Designing a minibinder against a bacterial cytochrome c

The target is a cytochrome c from Pseudomonadota, one of a family of heme proteins that carry electrons. The chain shown may be one domain of a larger protein. Every structure and every outcome below is computed, not measured, so whether any of these designs binds in reality is unknown.

Target sequence: MRIEALRLSLGLCALVLGACSASSADDTIAAAPAKRVLETPELMVHVVEPAARGFWRGYSEVLDENGWRDISPSSEADWKRVEDGAATLMVGGHLLLQPEYAREPVADWNRLTQQFLDLATEGKAQAENQSKDAMLVIGEQLDETCDSCHAQFAPHVN

The binder is a minibinder of 65 residues.

Starting binder sequence: MEILITPELKVKTPEDGVEVAKEILKILPDPKSEKFQETYNRLKKGAGYNLRYKYIYKALIKLLQ

Folding the sequences together gives this model.
Amino acid sequence: MRIEALRLSLGLCALVLGACSASSADDTIAAAPAKRVLETPELMVHVVEPAARGFWRGYSEVLDENGWRDISPSSEADWKRVEDGAATLMVGGHLLLQPEYAREPVADWNRLTQQFLDLATEGKAQAENQSKDAMLVIGEQLDETCDSCHAQFAPHVN
Amino acid sequence: MEILITPELKVKTPEDGVEVAKEILKILPDPKSEKFQETYNRLKKGAGYNLRYKYIYKALIKLLQ
């Protein structure tokens, strides 16, 4: 029957799929177990915290004896530093989502880390748009996410 | 000396608002001064949109009574 001829063609497709799988297994798919490039405290101190300081300059004010002053970005270069901060936060979020960083309960870890990553991603987009009002909203939500994660997984930080 | 107001400023309870309001009064001790009045009006405006400013604003009013 002509369907058996199609079975031969599908058999070749199946062999191609099997070869695809074998090819993936033959390359570097069996890499060494992942290890943390920085332990979580070092990742926070050296990567996440500096990036966060850069990012929330997108909404910054100061009160001193000279009164209340707006020191939010006013130049293209200032906004690029805010965007760079957000991009770096995204890298930190992607690292923290890796299995070697996750802590039990993993569902809570992934939820909070994904929320952090989503906020950093939105923050980068709004920094590109130079949207100061969006920076306040995103920054407050990011801060709450940081606090929630620290309260559960690093209570000594708070 | 100074208070840096960013999204990281931790004012999550009325008690946090009291601590910030006390720092404001250390920096600007004369409530009649122009800079204090400008600060007060900024907090009043922000209290309509932001809970942190609301806590600070309410605390400042209470401390001035």
């Amino acid at each position: 029957m002509r369907i058996e001829a199609l079975r031969l063609s599908l058999g070749l497709c199946a062999l191609v799929l099997g070869a695809c799988s074998a090819s993936s297994a033959d390359d570097t798919i069996a890499a060494a177990p992942a290890k943390r490039v920085l332990e979580t405290p070092e990742l926070m101190v050296h990567v996440v915290e500096p990036a966060a300081r850069g990012f929330w300059r997108g909404y910054s004010e100061v009160l001193d004896e000279n009164g209340w002053r707006d020191i939010s970005p006013s130049s293209e270069a200032d906004w690029k530093r805010v965007e760079d901060g957000a991009a770096t936060l995204m890298v930190g979020g992607h690292l923290l989502l890796q299995p070697e960083y996750a802590r039990e309960p993993v569902a809570d870890w992934n939820r909070l880390t994904q929320q952090f990553l989503d906020l950093a991603t939105e923050g980068k987009a709004q920094a590109e748009n130079q949207s100061k009002d969006a920076m306040l909203v995103i920054g407050e939500q990011l801060d709450e996410t940081c606090d929630s994660c620290h309260a559960q997984f690093a209570p000594h930080v708070n | 000396m100074e208070i840096l107001i960013t999204p990281e400023l931790k004012v999550k309870t009325p008690e946090d608002g009291v601590e910030v309001a006390k720092e404001i009064l250390k920096i600007l001790p004369d409530p009649k001064s122009e800079k204090f009045q400008e600060t007060y009006n900024r907090l009043k405006k922000g209290a309509g949109y932001n809970l942190r400013y609301k806590y600070i604003y309410k605390a400042l009013i209470k401390l001035l009574q």

The site on the target has three parts. A strand running through S60, E61, V62 and L63 offers its backbone for pairing, with the large aromatic side chain of W68 close by. A helical face carries W56, L136 and G139 along with a run of acids, E140, D143 and D147. Loop residues, among them Y59, D64, E65 and N66, fill in the edges.

The starting binder lays its first strand along the target strand, where I3 and I5 make backbone hydrogen bonds to L63 and E61. Its K10 and K12 form salt bridges with D143 and D147, R42 does so with E61, and R52 with E140. T39, L43 and Y53 rest against W68. Each design below is compared with the parent, meaning the best design so far. A design predicted to be better becomes the new parent, and any other is set aside.

The first design carries the mutation I5F. In the parent, I5 pairs with the backbone of target E61 and packs against E61, V62 and W68. Binding verdict, I5F in the binder: improved, by prediction, and F5 is carried forward. The backbone pairing stays, as does the packing on E61 and W68, while the contact with V62 goes. K35 of the binder also gains a hydrogen bond to the backbone of target E65. A likely reason is that an aromatic ring suits the neighborhood of W68.

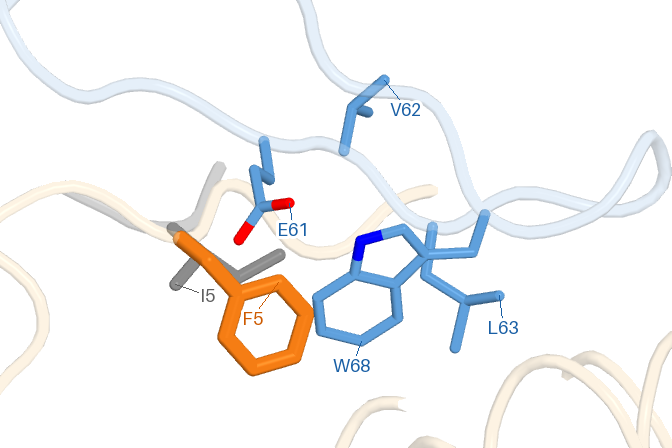
Close-up of I5F in the binder, with the old side chain gray, the new one orange, and target residues E61, V62, L63 and W68 blue. Only one of the repeated predictions is pictured each time, with dashes for its possible hydrogen bonds; some don't hold up in repeat predictions, and the text doesn't count them.

The next design combines F5I, which restores the original residue, with L28F. F5 packs on target E61 and W68, and L28 packs on target L63. According to the prediction, the F5I, L28F variant binds the target worse than the parent. I5 keeps the same contacts and F28 reaches both L63 and E65, but K35 loses its hydrogen bond to E65. The two mutations can't be separated here, though the result agrees with the earlier gain from F5.

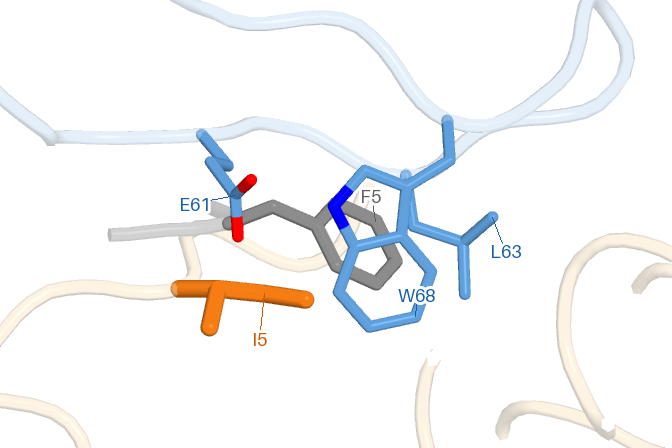
Close-up of F5I in the binder, near E61, L63 and W68 of the target.

E2V is the next mutation. E2 packs on target V62 but sits close to D64, which has the same negative charge. With E2V, the overall complex is predicted to be just as tightly bound, and the parent stays. V2 now packs on D64 instead of V62, and P7 picks up a contact with target Y59. Relief from the like charge may be offset by the lost contact with V62.

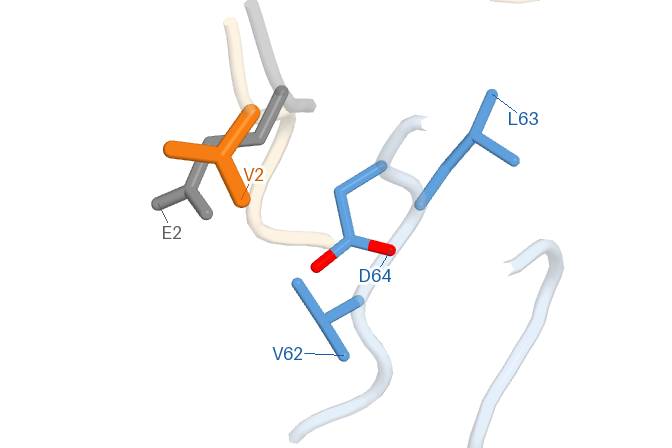
Close-up of E2V in the binder, near V62, L63 and D64 of the target.

F5L tests a different greasy side chain at position 5, where F5 packs on target E61 and W68. The F5L variant is predicted to associate with the target far less readily than the parent. L5 keeps the backbone pairing and both packing contacts, so the contacts do not explain so large a drop. Loss of the aromatic ring beside W68 is a possible cause.

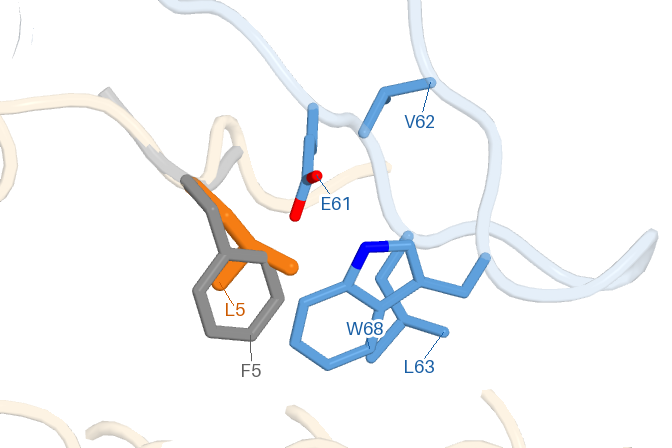
Close-up of F5L in the binder, near E61, V62, L63 and W68 of the target.

Two neighbors change together in P7E, E8R. P7 packs on target W56 and G139, and E8 packs on W56. Binding verdict, P7E and E8R in the binder: much worsened, by prediction. E7 holds the same contacts as P7, and R8 adds a salt bridge with target D143, yet neither rescues the design. A negative charge at position 7, near the target's acids, may be part of the problem, but the pair was not split.

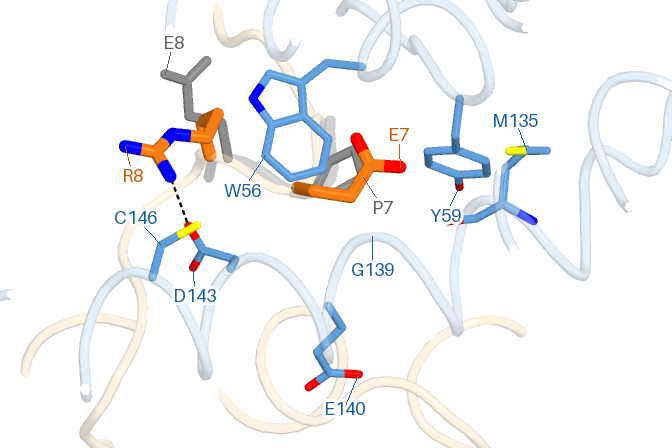
Close-up of P7E and E8R in the binder, near W56, Y59, M135, G139, E140, D143 and C146 of the target.

The next design pairs K12R with R42H. K12 forms salt bridges with target E144 and D147. R42 forms one with E61, hydrogen-bonds to Y59 and packs on W68. According to the prediction, the K12R, R42H variant binds the target no differently from the parent, which stays in place. R12 bridges D143, E144 and D147, while H42 gives up the salt bridge for hydrogen bonds to E61 and W68. A gain at one position may cancel a loss at the other.

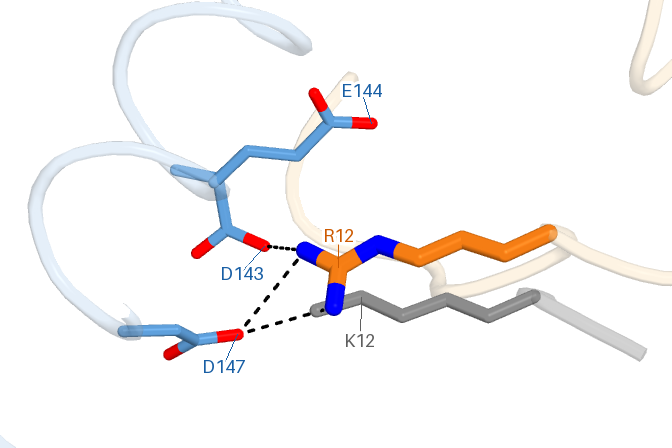
Close-up of K12R in the binder, near D143, E144 and D147 of the target.

K10Y replaces a lysine that forms salt bridges with target D143 and D147. With K10Y, the overall complex is predicted to be far more loosely bound. Y10 only grazes target N158, and both salt bridges are gone. Elsewhere T39 loses L63 and L43 loses W68, while E2 gains a salt bridge with target R69. The likely reason is that this acidic patch calls for a positive charge, which tyrosine lacks.

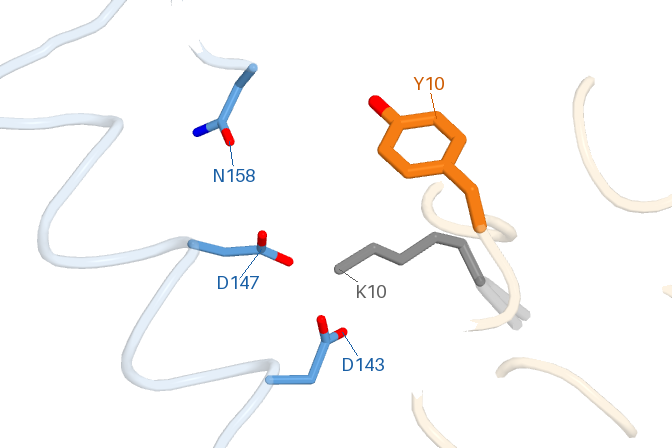
Close-up of K10Y in the binder, near D143, D147 and N158 of the target.

Four mutations at the start of the binder come together: M1R, E2Y, L4E and F5W. M1 has only slight contact with the target, E2 packs on V62 near D64, L4 packs on V62, and F5 packs on E61 and W68. The combined variant is predicted to associate with the target less readily than the parent. Y2 packs on V62 and D64, E4 forms a salt bridge with target R57, and W5 keeps all of F5's contacts. However, I24 and L28 both lose their packing on L63. Those losses may outweigh the new salt bridge, and no single mutation can be blamed.

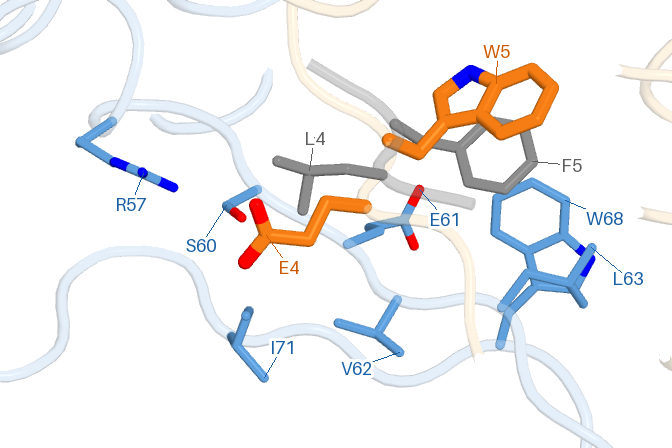
Close-up of L4E and F5W in the binder, near R57, S60, E61, V62, L63, W68 and I71 of the target.

Another set of four is E2F, L43Y, N50S and R52S. E2 packs on target V62, L43 packs on W68, N50 hydrogen-bonds to E140, and R52 forms a salt bridge with E140. Binding verdict, these four mutations in the binder: much worsened, by prediction. F2 still packs on V62, but Y43, S50 and S52 hold no lasting contact with the target. Serine carries no charge to answer E140, which probably contributes, although the four changes remain entangled.

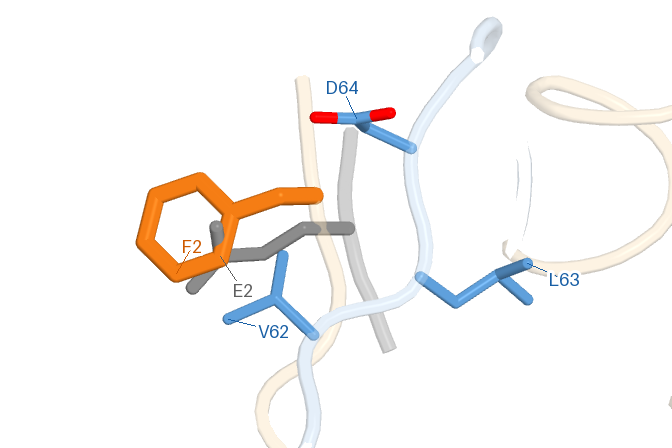
Close-up of E2F in the binder, near V62, L63 and D64 of the target.

F5H returns to position 5, where F5 packs on target E61 and W68 and pairs with the backbone of E61. According to the prediction, the F5H variant binds the target far worse than the parent. The model reaches no trustworthy placement for this binder, so its contacts can't be read. Histidine is aromatic but also polar, and that polarity may be unwelcome in a greasy spot.

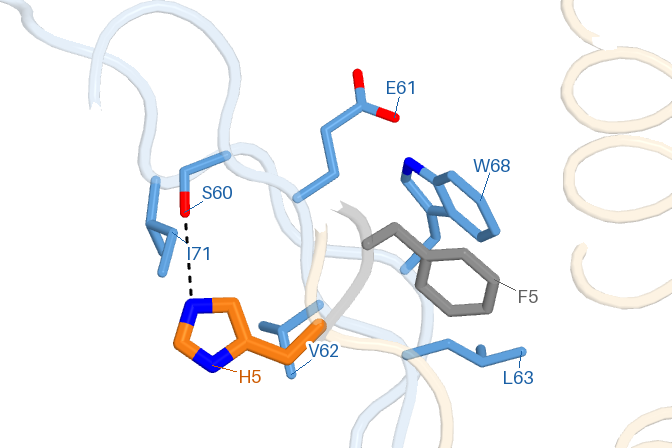
Close-up of F5H in the binder, near S60, E61, V62, L63, W68 and I71 of the target.

L4R changes a leucine that packs on target V62. With L4R, the overall complex is predicted to be more loosely bound. R4 still packs on V62 and gains a hydrogen bond to target S60, but it lies close to R57, another positive charge. Repulsion between the two arginines is the likely cost.

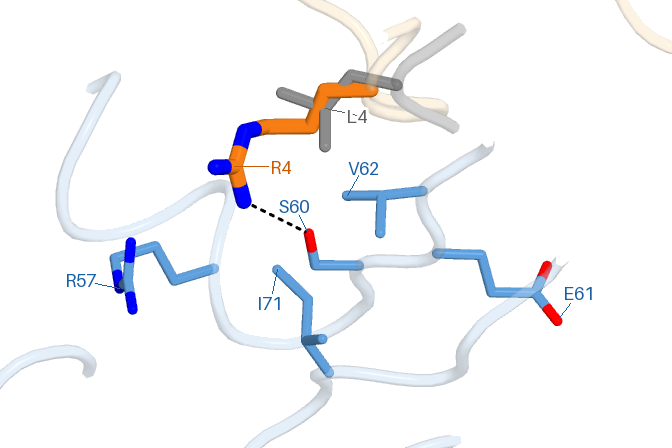
Close-up of L4R in the binder, near R57, S60, E61, V62 and I71 of the target.

F5I comes back, this time with P7E. F5 packs on target E61 and W68, and P7 on W56 and G139. The F5I, P7E variant is predicted to associate with the target far less readily than the parent. Again no dependable pose emerges, so the contacts offer no explanation. An added acid facing an acidic stretch of the target is one plausible factor, but the two changes are not separated.

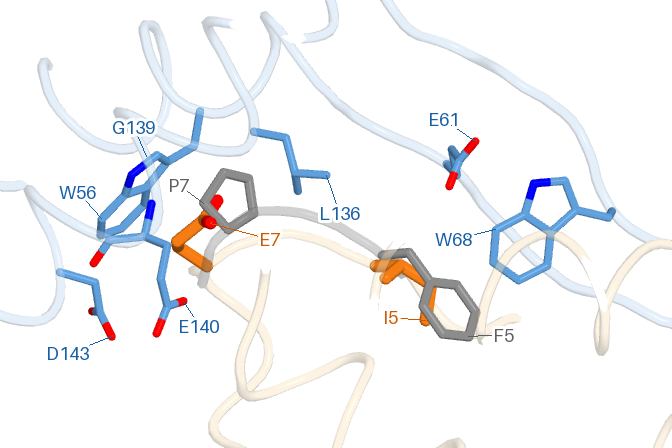
Close-up of F5I and P7E in the binder, near W56, E61, W68, L136, G139, E140 and D143 of the target.

The next design joins E8P with I27A. E8 packs on target W56, and I27 packs on L63 and D64. Binding verdict, E8P and I27A in the binder: much worsened, by prediction. P8 touches W56 and D143, but A27 makes no lasting contact, and L43 loses W68. Alanine is probably too small to replace isoleucine against L63, though the part played by P8 is unknown.

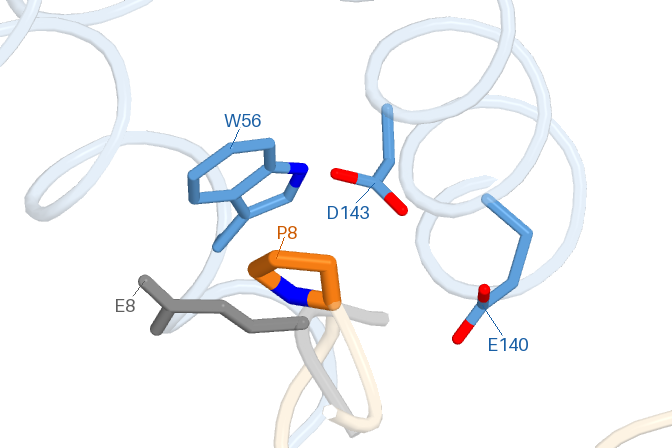
Close-up of E8P in the binder, near W56, E140 and D143 of the target.

T6D alters a threonine that packs on target S60. According to the prediction, the T6D variant binds the target far worse than the parent. Its pose is too uncertain to interpret. A new negative charge next to a strand that already holds E61 may be the reason.

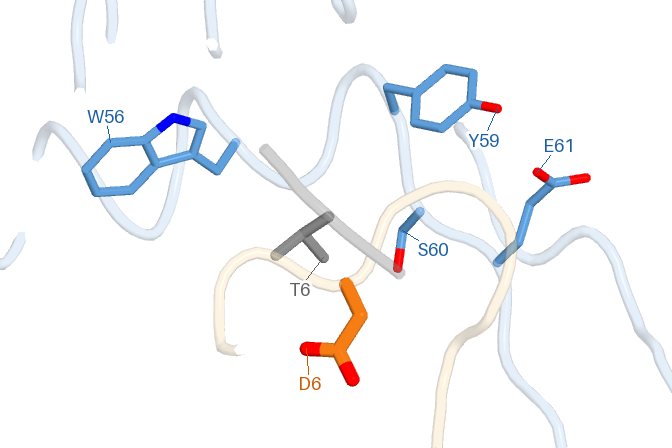
Close-up of T6D in the binder, laid onto the earlier design's pose, near W56, Y59, S60 and E61 of the target.

I3F comes with E38D. I3 pairs with the backbone of target L63, and E38 has no lasting contact with the target. With I3F and E38D, the overall complex is predicted to be far more tightly bound, so F3 and D38 both pass into the parent. F3 keeps the backbone pairing and now packs on L63, while D38 just brushes W68. This comes even though L28 loses L63 and R42 loses its salt bridge with E61. The larger greasy surface of F3 is a likely contributor, but D38 was not tested apart from it.

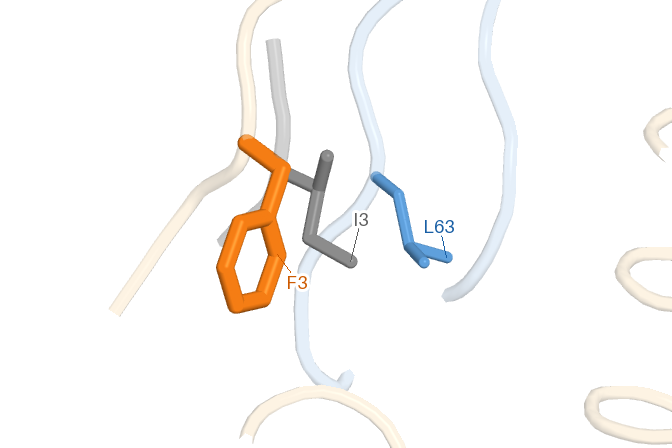
Close-up of I3F in the binder, near L63 of the target.

Y53F removes a single hydroxyl group. Y53 hydrogen-bonds to target E61 and packs on W68. The Y53F variant is predicted to associate with the target far less readily than the parent. F53 still packs on W68, but the hydrogen bond to E61 is gone, and F3 loses its packing on L63. Phenylalanine can't replace that polar contact, which probably accounts for part of the drop.

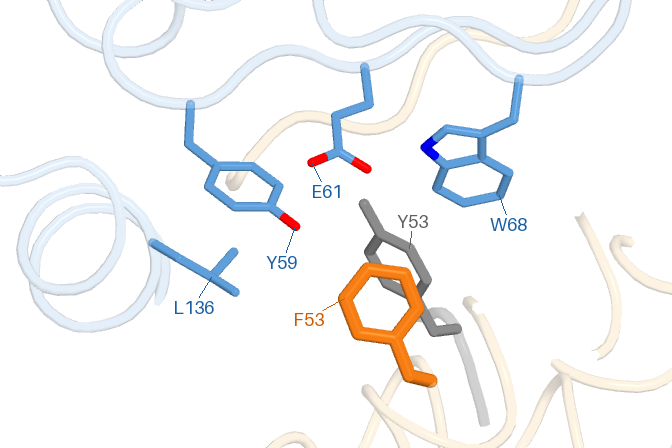
Close-up of Y53F in the binder, near Y59, E61, W68 and L136 of the target.

Y53F appears again, now with E8Y, I27Y and R52K. E8 packs on target R53 and W56, I27 on D64, and R52 forms a salt bridge with E140. Y53 has the contacts just described. Binding verdict, these four mutations in the binder: improved, by prediction, and all four are carried forward. Y8 packs on W56 and D143, Y27 on L63 and D64, and K52 keeps the salt bridge with E140. F53 still packs on W68 without the hydrogen bond. Since Y53F alone was predicted to be harmful, one or more of its partners probably compensate, perhaps through the added aromatic surface.

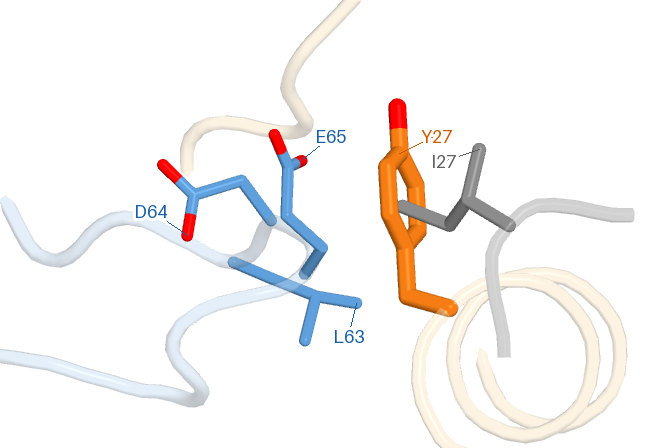
Close-up of I27Y in the binder, near L63, D64 and E65 of the target.

The next design combines Y8F with E23K. Y8 packs on target W56 and D143, and E23 only skims L63. According to the prediction, the Y8F, E23K variant binds the target far worse than the parent. F8 keeps both contacts and adds L142, and K23 still skims L63, so the contacts do not explain the size of the loss. Losing the tyrosine's hydroxyl near D143 may matter, but the pair was not split.

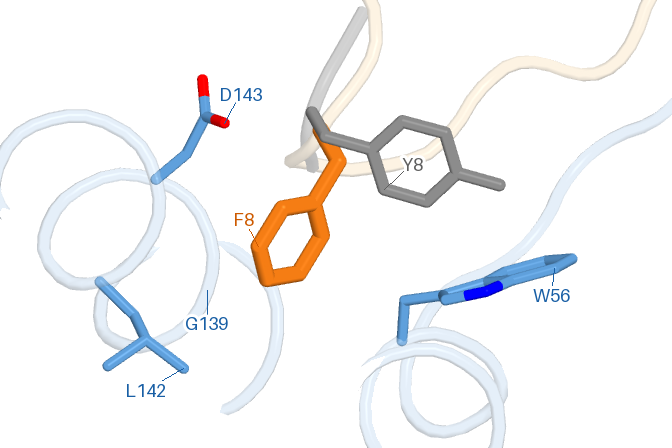
Close-up of Y8F in the binder, near W56, G139, L142 and D143 of the target.

The best design overall is therefore the one carrying I3F, I5F, E8Y, I27Y, E38D, R52K and Y53F. It is predicted to bind far better than the starting binder, and the model is confident in its interface.

Best binder sequence: MEFLFTPYLKVKTPEDGVEVAKEILKYLPDPKSEKFQDTYNRLKKGAGYNLKFKYIYKALIKLLQ

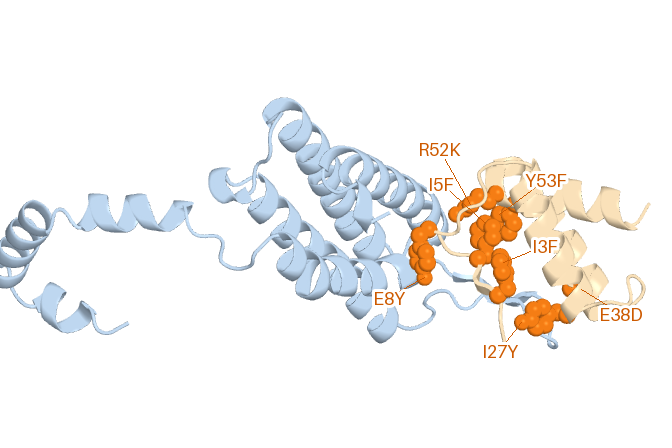
The whole complex of the target in pale blue and the best binder in pale orange, with the side chains that differ from the start shown as orange spheres.

Taken together, the predictions favor a binder whose first strand pairs with the target strand at E61 and L63 and brings greasy, aromatic side chains with it. Position 5 is the clearest case. Phenylalanine beats isoleucine, while leucine and histidine are both far worse, and tryptophan was seen only in a losing group. Phenylalanine at position 3 arrived with a large gain, shared with E38D. Position 4 favors leucine on V62, since arginine there meets R57. Position 2 is more forgiving, as valine matched glutamate.

The acids on the target's helical face favor positive partners. Lysine at position 10 matters most clearly, because tyrosine there is far worse. Position 12 appears to accept lysine or arginine, and position 52 has a salt bridge with E140 in the best design, though neither was tested alone. New acids at positions 6 and 7 are best avoided: T6D failed by itself in the predictions, and P7E did so in both of its pairings.

Around W56 and L63, tyrosine at positions 8 and 27 belongs to the best design, but their separate effects are unknown. Trimming position 27 to alanine looks risky. Position 53 depends on context, since phenylalanine was predicted to hurt alone yet sits in the best design. Restoring tyrosine there, with everything else kept, would be an informative next test.